The target was the bacterial glycine cleavage system H protein, a small carrier of a lipoyl cofactor. Its site spanned strands, loops and a short helical stretch, with a hydrophobic patch surrounded by acidic side chains.

Target sequence: MTNGALKISQDHVWVQTNGEGAQVGISDFAAEALGTIIYVELPEVGDEVTRGDSFAAVESGKASVELPAPISGHVLKVNEKLEDSPDLINQDTYGKGWIVVLEMKDATELDELMSKPDYDLFVAGAAEG

Starting design, a 63-residue helical minibinder: EMVQARLLRVLGEYLEEDDRAFLRGIQNPLNPTDREIERMKEIFRKYRRIYRRWWRRDRARRR

Backbone model:
């Protein structure tokens, strides 16, 4: 079984599965729109997360945004580097900019998320309307 | 609400005077300078415990 494809929600939250669980962060579109991230409110390891509920928050000079969970599960890890270097989210959005790793409760929830190409079309259409 | 306004509102009297003066002195809050961004990150680290407590209470109050 290979590492999973990158999936992204309509709330601009990406998921990529691997052997450790589901890595989660915000999309490049969201990071660009927010500008430099100054603060990240991280959950605690072991927290239960339900799809649609806020699992974290990011703050920039422009805005504070709560992040809706793209899938349900519990927090296996948090990216503690974001406490001192929150702008890793801007610098390496799909790599070092991950926020949490989740243990997925129901992997079929991934089927409701978009591939990166579909997500790019989605945000282009949303910007028009 | 812009981040500098939220920090002033949330941290309130907990802010030391030099931190408060800095936040009030930001001229263009939508486009802070790199120097201002770094200082705001320091303020978040310095007052993290207070800000995190507010965040948790605010979420709980919404539900």
């Amino acid at each position: 079984m290979t590492n999973g494809a990158l999936k992204i929600s309509q709330d601009h939250v990406w998921v990529q599965t691997n052997g450790e669980g589901a890595q989660v962060g915000i999309s490049d579109f969201a990071a660009e729109a927010l500008g430099t991230i100054i603060y990240v409110e991280l959950p605690e390891v072991g927290d239960e997360v339900t799809r649609g509920d806020s699992f974290a928050a990011v703050e920039s000079g422009k805005a504070s945004v709560e992040l809706p969970a793209p899938i349900s599960g519990h927090v296996l890890k948090v990216n503690e580097k974001l406490e001192d270097s929150p702008d890793l989210i801007n610098q390496d959005t799909y790599g070092k900019g991950w926020i949490v790793v989740l243990e997925m409760k129901d992997a079929t929830e991934l089927d409701e998320l978009m591939s990166k190409p579909d997500y790019d079309l989605f945000v282009a259409g949303a910007a028009e309307g | 609400e812009m981040v500098q306004a939220r920090l002033l509102r949330v941290l309130g009297e907990y802010l030391e005077e030099d931190d408060r003066a800095f936040l009030r002195g930001i001229q263009n809050p939508l486009n802070p300078t790199d120097r201002e961004i770094e200082r705001m990150k320091e303020i978040f680290r310095k007052y993290r415990r207070i800000y995190r407590r507010w965040w948790r209470r605010d979420r709980a109050r919404r539900r």

Nothing was measured in a lab: every structure was predicted, and each effect was judged from a model's assessment of the interface. All changes were made in the binder, and each mutant was compared with the running best, initially the starting design.

## Mutant 1: M2L/I37T/F44I

Met2 grazed target Gly61. In the binder's third helix, Ile37 rested on target Thr36 and Ile38, and Phe44 on Ile38 and Tyr39. The mutant was far more likely to bind, by the model, and became the running best.

Leu2 made no steady contact, Thr37 only brushed the target, and Ile44 kept both hydrophobic partners. Binder Val3, Pro32 and Trp55 gained packing on target Ala63, Lys62 and Tyr39, respectively. Less bulk may have let the binder settle better, though no single change could be credited.

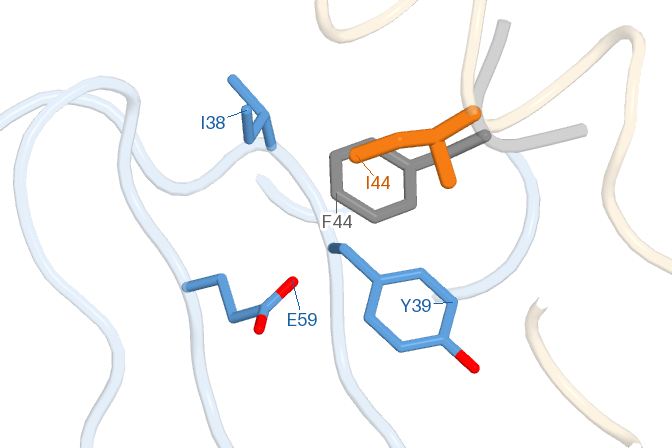
F44I beside target Ile38, Tyr39 and Glu59, with the old side chain gray, the new one orange and target residues blue. Here and below, any dashes link polar atoms that lie close in one sampled model; the discussion ignores those that don't recur across predictions.

## Mutant 2: P29R/Y51I

Loop residue Pro29 skimmed target Gly61, while Tyr51, in the third helix, lay against target Tyr39 and Glu59 and hydrogen-bonded to the latter. The pair was predicted to be severely damaging. No reliable pose emerged. Isoleucine lacks tyrosine's ring and hydroxyl, although losing proline's rigidity may also have mattered.

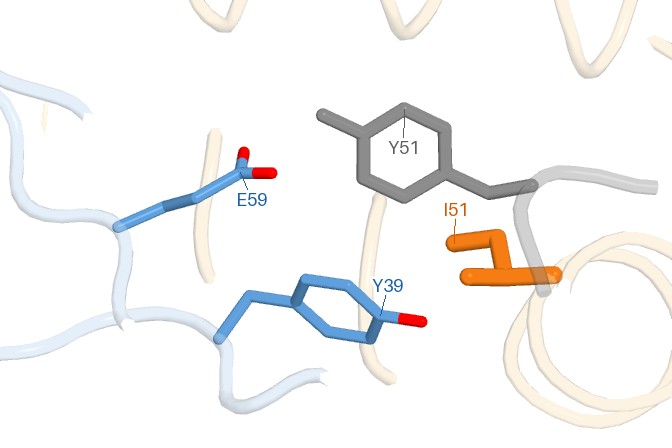
Y51I beside target Tyr39 and Glu59.

## Mutant 3: L30Y/R59E

Loop residue Leu30 lightly touched target Lys62, and Arg59, late in the third helix, hydrogen-bonded to the target's Phe55 backbone. These changes were expected to hurt greatly. Tyr30 added no real contact, Glu59 of the binder merely grazed target Ser54 and Glu66, and binder Pro32 lost its packing. Glutamate cannot donate that hydrogen bond and was probably unwelcome beside another acid.

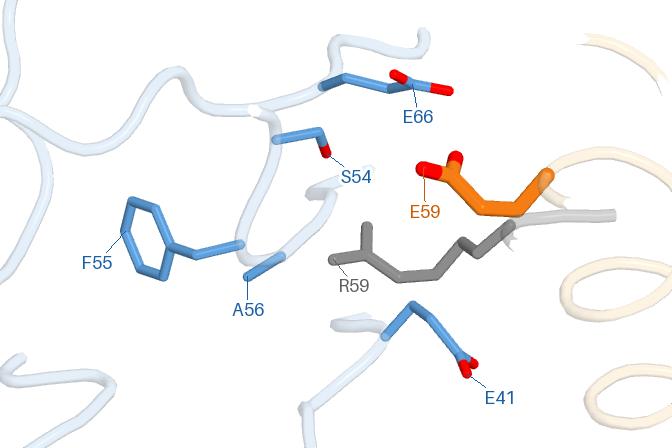
R59E near target Ser54, Phe55 and Glu66.

## Mutant 4: R45F/Y51M

Arg45, midway along the third helix, hydrogen-bonded to the backbone of target Asp84, and Tyr51 held target Tyr39 and Glu59. The prediction was strongly deleterious. The binder could not be placed with confidence, perhaps because neither replacement could supply the hydrogen bond it displaced.

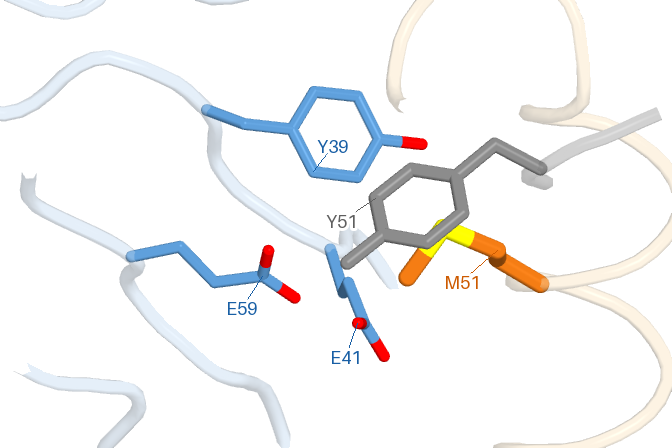
Y51M near target Tyr39, Glu41 and Glu59.

## Mutant 5: R48Q/R52Q/R56E

Along the third helix, Arg48, Arg52 and Arg56 formed salt bridges with target Asp84, Glu83 and Glu44, respectively, and Arg48 also touched Glu83. By the model, this mutant was less likely to bind. Gln48 lost steady contact, Gln52 leaned on target Tyr39, and Glu56 faced the like charge of target Glu44. Stripping positive charge from beside an acidic surface was the likely cost.

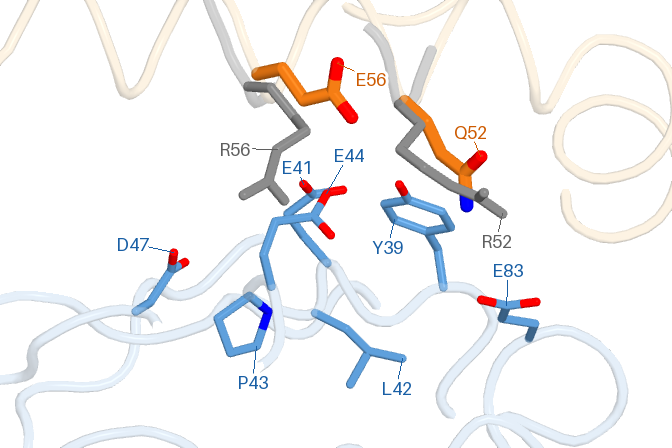
R56E and R52Q near target Tyr39, Glu44 and Glu83.

## Mutant 6: T37V/R56H

Thr37 brushed target Ile38 and Gly61, while Arg56 paired with target Glu44. Together the changes were predicted to be very harmful. Val37 packed on target Thr36, but His56 only grazed Glu41, and binder Val3, Pro32 and Trp55 each lost a contact. Histidine, short and mostly neutral, was probably a poor substitute in the salt bridge.

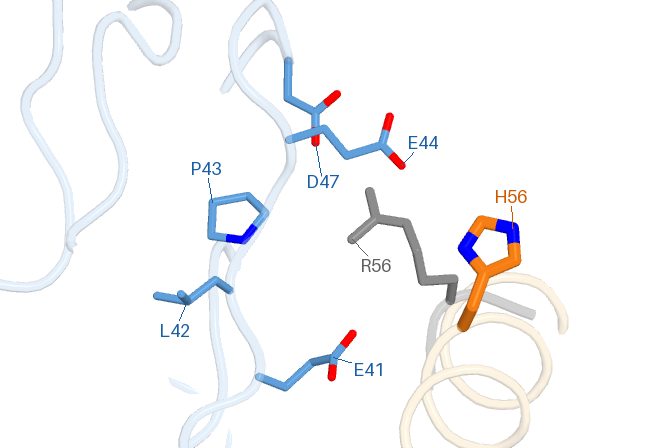
R56H near target Glu41 and Glu44.

## Mutant 7: K41L/R62W

Lys41 lay across target Ile38 and Pro86, and Arg62, at the third helix's end, formed a salt bridge with target Glu66. A large predicted loss followed, making the pair deleterious. The pose became uncertain, possibly because two positive charges had been removed near target acids.

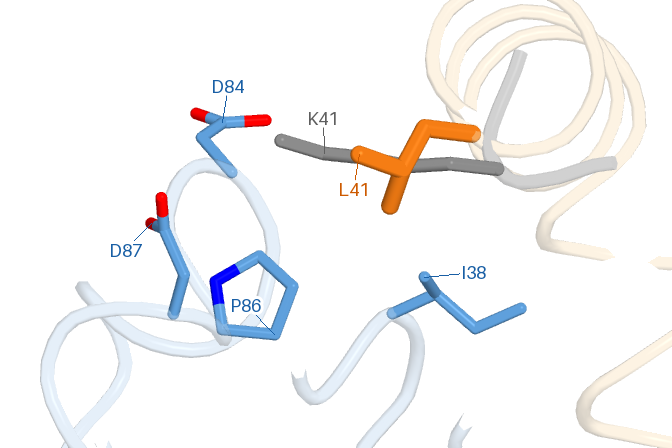
K41L near target Ile38, Pro86 and Asp87.

## Mutant 8: K41D/Y51F

Lys41 covered target Ile38 and Pro86, while Tyr51 hydrogen-bonded to target Glu59. This combination was expected to hurt badly, and it yielded no trustworthy pose. Phenylalanine kept the ring without the hydroxyl, and aspartate brought negative charge toward an acidic region, so either could have been responsible.

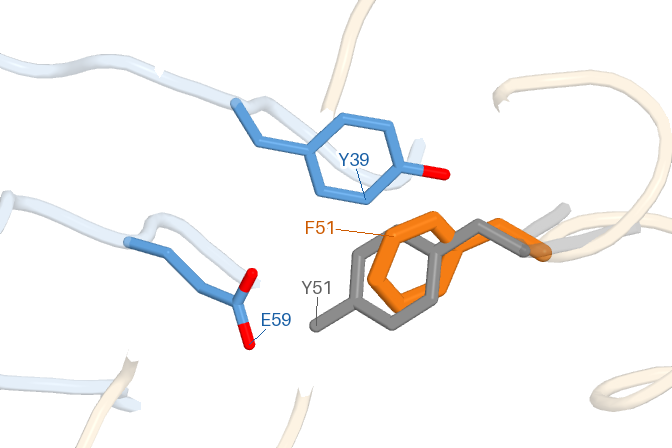
Y51F laid onto the earlier design's pose, beside target Tyr39 and Glu59.

## Mutant 9: R6Y/R48T

Arg6, in the first helix, made a salt bridge with target Glu59 and a hydrogen bond with Ser64. Arg48 engaged target Glu83 and Asp84. The model rated the mutant much less likely to bind and found no convincing placement. Losing charge pairs on two separate helices was a plausible cause.

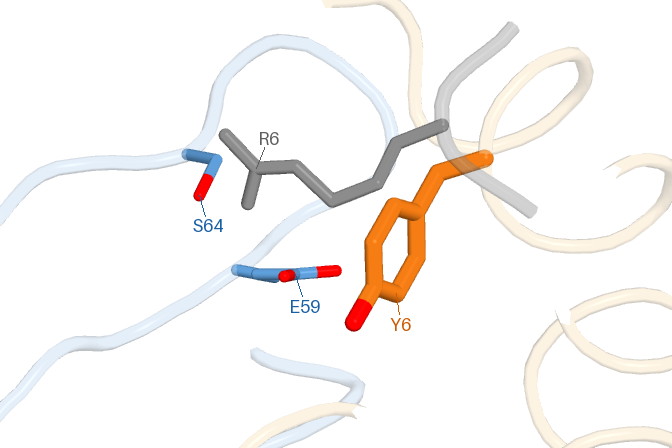
R6Y beside target Glu59 and Ser64.

## Mutant 10: Q27E/E38R

Neither Gln27, in a loop, nor Glu38, in the third helix, touched the target steadily. The changes were predicted to be beneficial, and this mutant became the running best. The new residues also stayed clear, so contacts did not explain the gain. Arg38 may have improved long-range attraction to the acidic site.

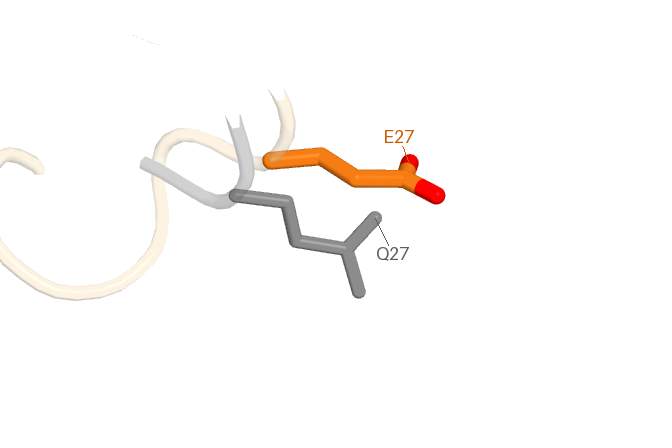
Q27E, with no target residue close enough to be drawn.

## Mutant 11: D34E/R48E

Asp34, early in the third helix, had no steady target partner, whereas Arg48 formed a salt bridge with target Asp84. The pair was predicted to be harmful. Neither glutamate made lasting contact, and the lost salt bridge seemed the likelier cause.

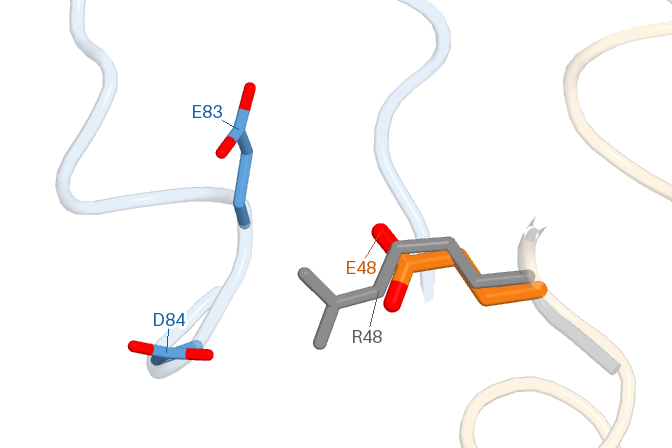
R48E near target Glu83 and Asp84.

## Mutant 12: T37I/I44F

These changes restored two starting residues. Thr37 had skimmed target Thr36, Ile38 and Gly61, and Ile44 had packed on Ile38 and Tyr39. The reversal was expected to hurt substantially.

Ile37 pressed on target Ile38 and Phe44 additionally reached target Glu59, but binder Val3, Pro32 and Met40 lost packing on the target's Gly61–Ala63 loop. Extra bulk apparently gained local contact at the expense of overall fit, suggesting that one or both of these positions had driven the first mutant's gain.

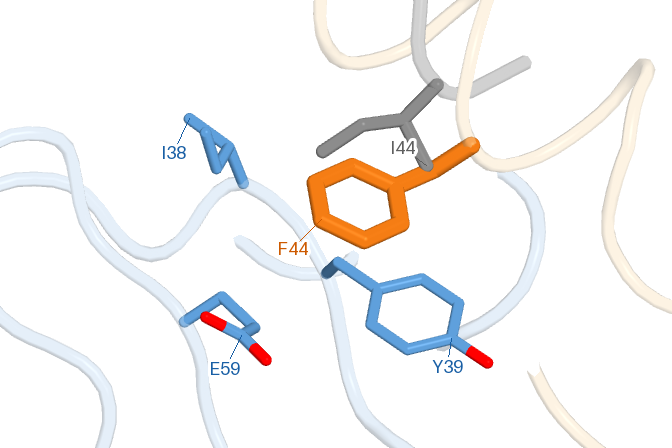
I44F beside target Ile38, Tyr39 and Glu59.

## Mutant 13: L30Q/D34E

Leu30 grazed target Lys62, and Asp34 stood clear of the target. The model predicted an advantageous result, and both changes joined the running best. Gln30 still only grazed Lys62 and Glu34 touched nothing steadily, leaving the gain unexplained by contacts. D34E's presence here also pointed to R48E as the problem in mutant 11.

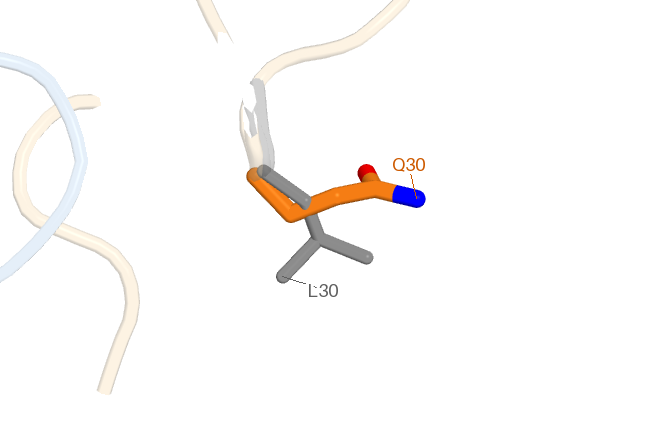
L30Q, with no target residue near enough to be drawn.

## Mutant 14: V3L/R6H/K41S

In the first helix, Val3 sat on target Ala63 and Ser64, and Arg6 bonded to Glu59 and Ser64. Lys41 rested on target Ile38 and Pro86. The trio was predicted to be highly damaging.

Leu3 spread over the target loop and made a backbone hydrogen bond with Lys62, but His6 lost the salt bridge and Ser41 lost Pro86. Binder Arg45 and Arg48 also let go of target Asp84, so the new contacts seemed to come at the cost of the opposite edge.

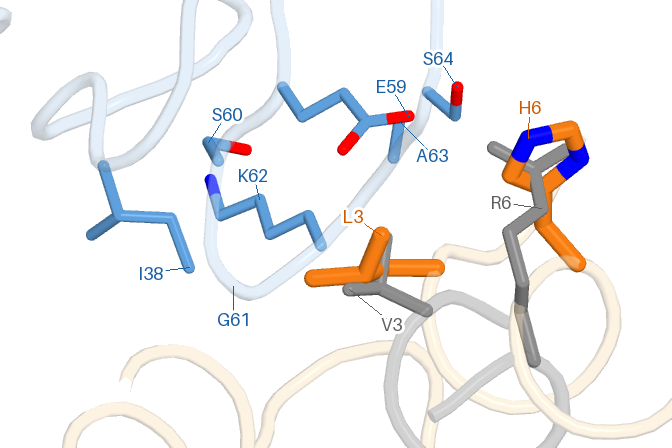
V3L and R6H near target Glu59, Gly61, Lys62, Ala63 and Ser64.

## Mutant 15: T37F/Y51F

Thr37 lightly touched target Thr36, Ile38 and Gly61, while Tyr51 offered its hydroxyl to target Glu59. Binding became far less likely, by the model, and no dependable pose remained. Crowding at position 37, the missing hydroxyl, or both could have accounted for it.

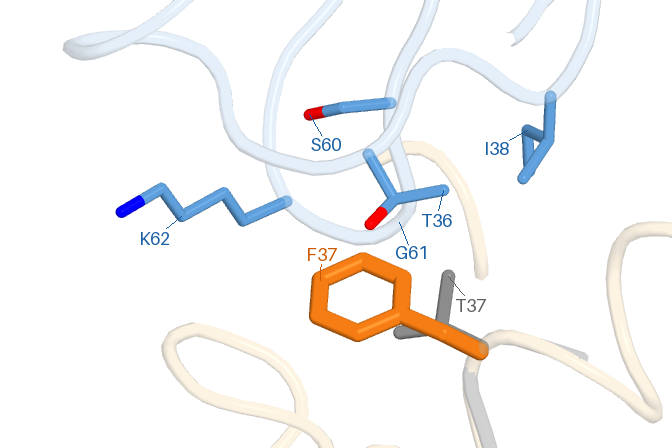
T37F laid onto the earlier design's pose, near target Thr36, Ile38 and Gly61.

## Mutant 16: M40F/Y51H

Met40, in the third helix, packed against target Gly61, and Tyr51 against target Tyr39 and Glu59. The prediction was markedly deleterious. Phe40 added target Ile38, and His51 kept the hydrogen bond to Glu59 but no longer packed on it. Binder Pro32 slipped off target Lys62. Either the hydrogen bond alone was insufficient, or Phe40 disturbed the fit.

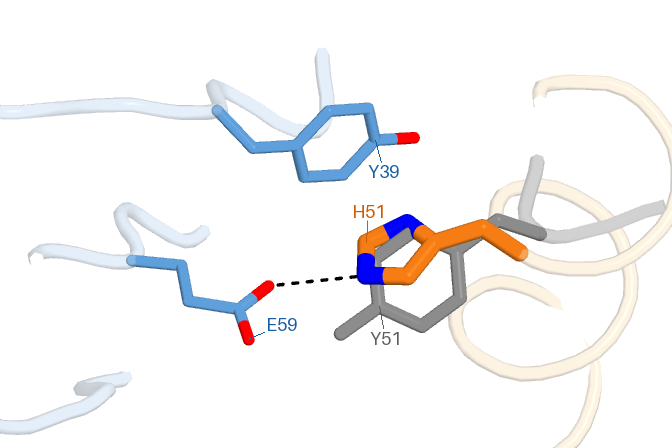
Y51H beside target Tyr39 and Glu59.

## Mutant 17: M40F/R45N

Met40 touched target Gly61, while Arg45 held target Asp84 through a salt bridge and a backbone hydrogen bond. These changes were expected to hurt considerably. Phe40 again reached target Ile38, but Asn45 only brushed Glu83, and binder Val3 left target Ala63. Asparagine probably lacked the necessary reach and charge, though Phe40 remained a suspect.

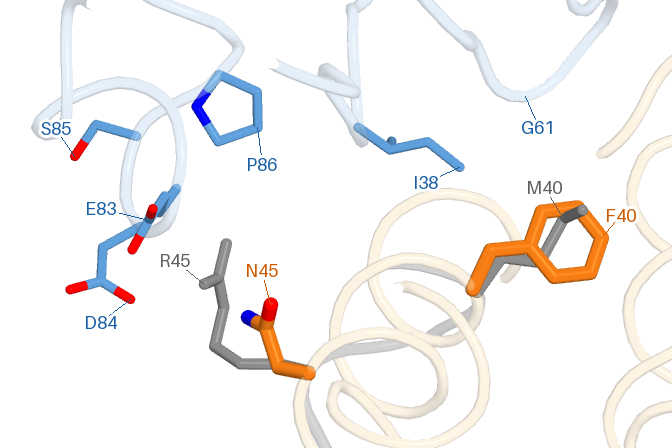
M40F and R45N near target Ile38, Gly61, Glu83 and Asp84.

## Mutant 18: V3W/R45L

Val3 nestled against target Ala63 and Ser64, and Arg45 gripped target Asp84. The mutant was predicted to be extremely harmful, with no credible pose. Tryptophan may have been too large beside the loop, and leucine could not bond to the aspartate.

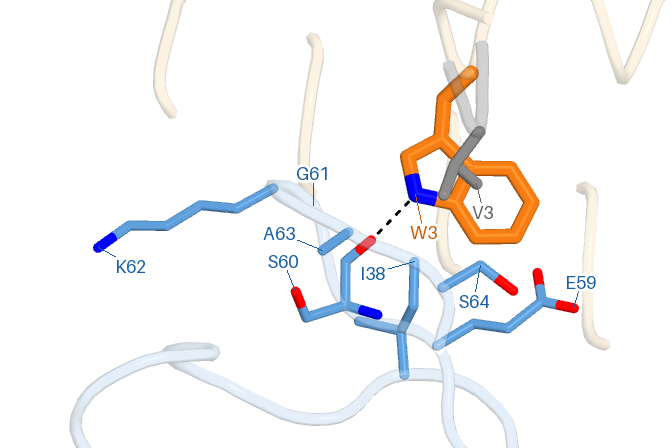
V3W near target Gly61, Ala63 and Ser64.

## Mutant 19: R48E/R52E

Arg48 and Arg52 paired with target Asp84 and Glu83, respectively. Reversing both charges was predicted to be heavily damaging. The model could not settle on a pose, most likely because two attractions had become repulsions.

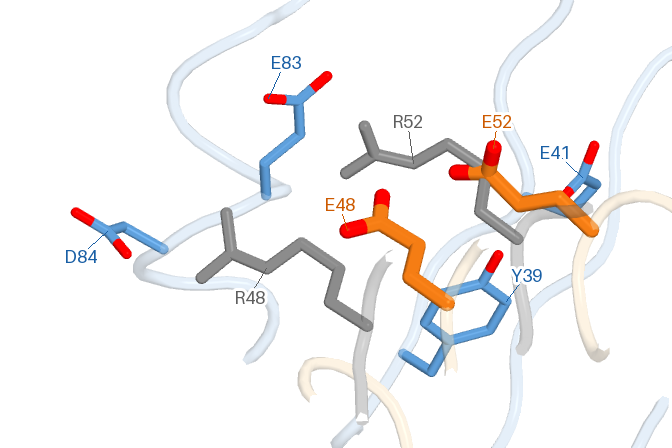
R52E and R48E near target Glu41, Glu83 and Asp84.

## What the predictions favored

The overall best was mutant 13, carrying M2L/Q27E/L30Q/D34E/I37T/E38R/F44I. It had a confidently modelled interface and was predicted to be far more likely to bind than the starting design.

Final sequence: ELVQARLLRVLGEYLEEDDRAFLRGIENPQNPTERETRRMKEIIRKYRRIYRRWWRRDRARRR

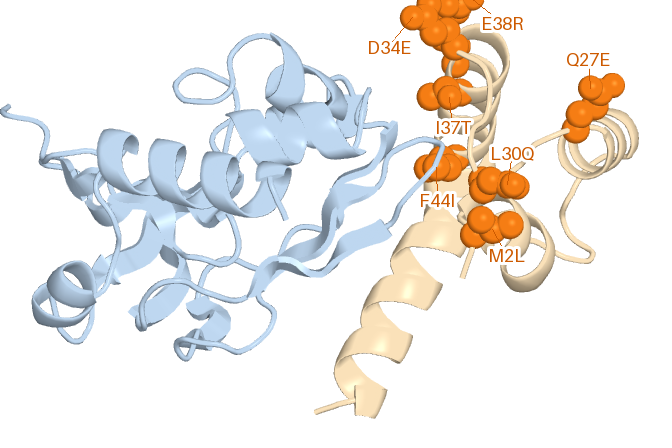
The final complex, with the target pale blue, the binder pale orange and side chains that differ from the start as orange spheres.

The predictions favored a modestly sized hydrophobic core. Binder Ile44 covered target Ile38 and Tyr39, with a small Thr37 nearby and Lys41 lying across Ile38 and Pro86. Tyr51 supplied both a ring for target Tyr39 and a hydrogen bond to Glu59, while Trp55, never varied, spanned Tyr39, Glu41, Ala57, Glu59 and Glu66. Binder Val3, Pro32 and Met40 fitted against the target's Gly61–Ser64 stretch.

Around that core, the model preferred long, positive side chains: binder Arg6 for target Glu59, Arg45 and Arg48 for Asp84, Arg52 for Glu83, Arg56 for Glu44, and Arg62 for Glu66.

Because changes always came in groups, these preferences remained inferences. The predictions argued against neutralizing or reversing those arginines, replacing Lys41 or Tyr51, and adding bulk at binder positions 3, 37, 40 or 44, even where it created new contacts.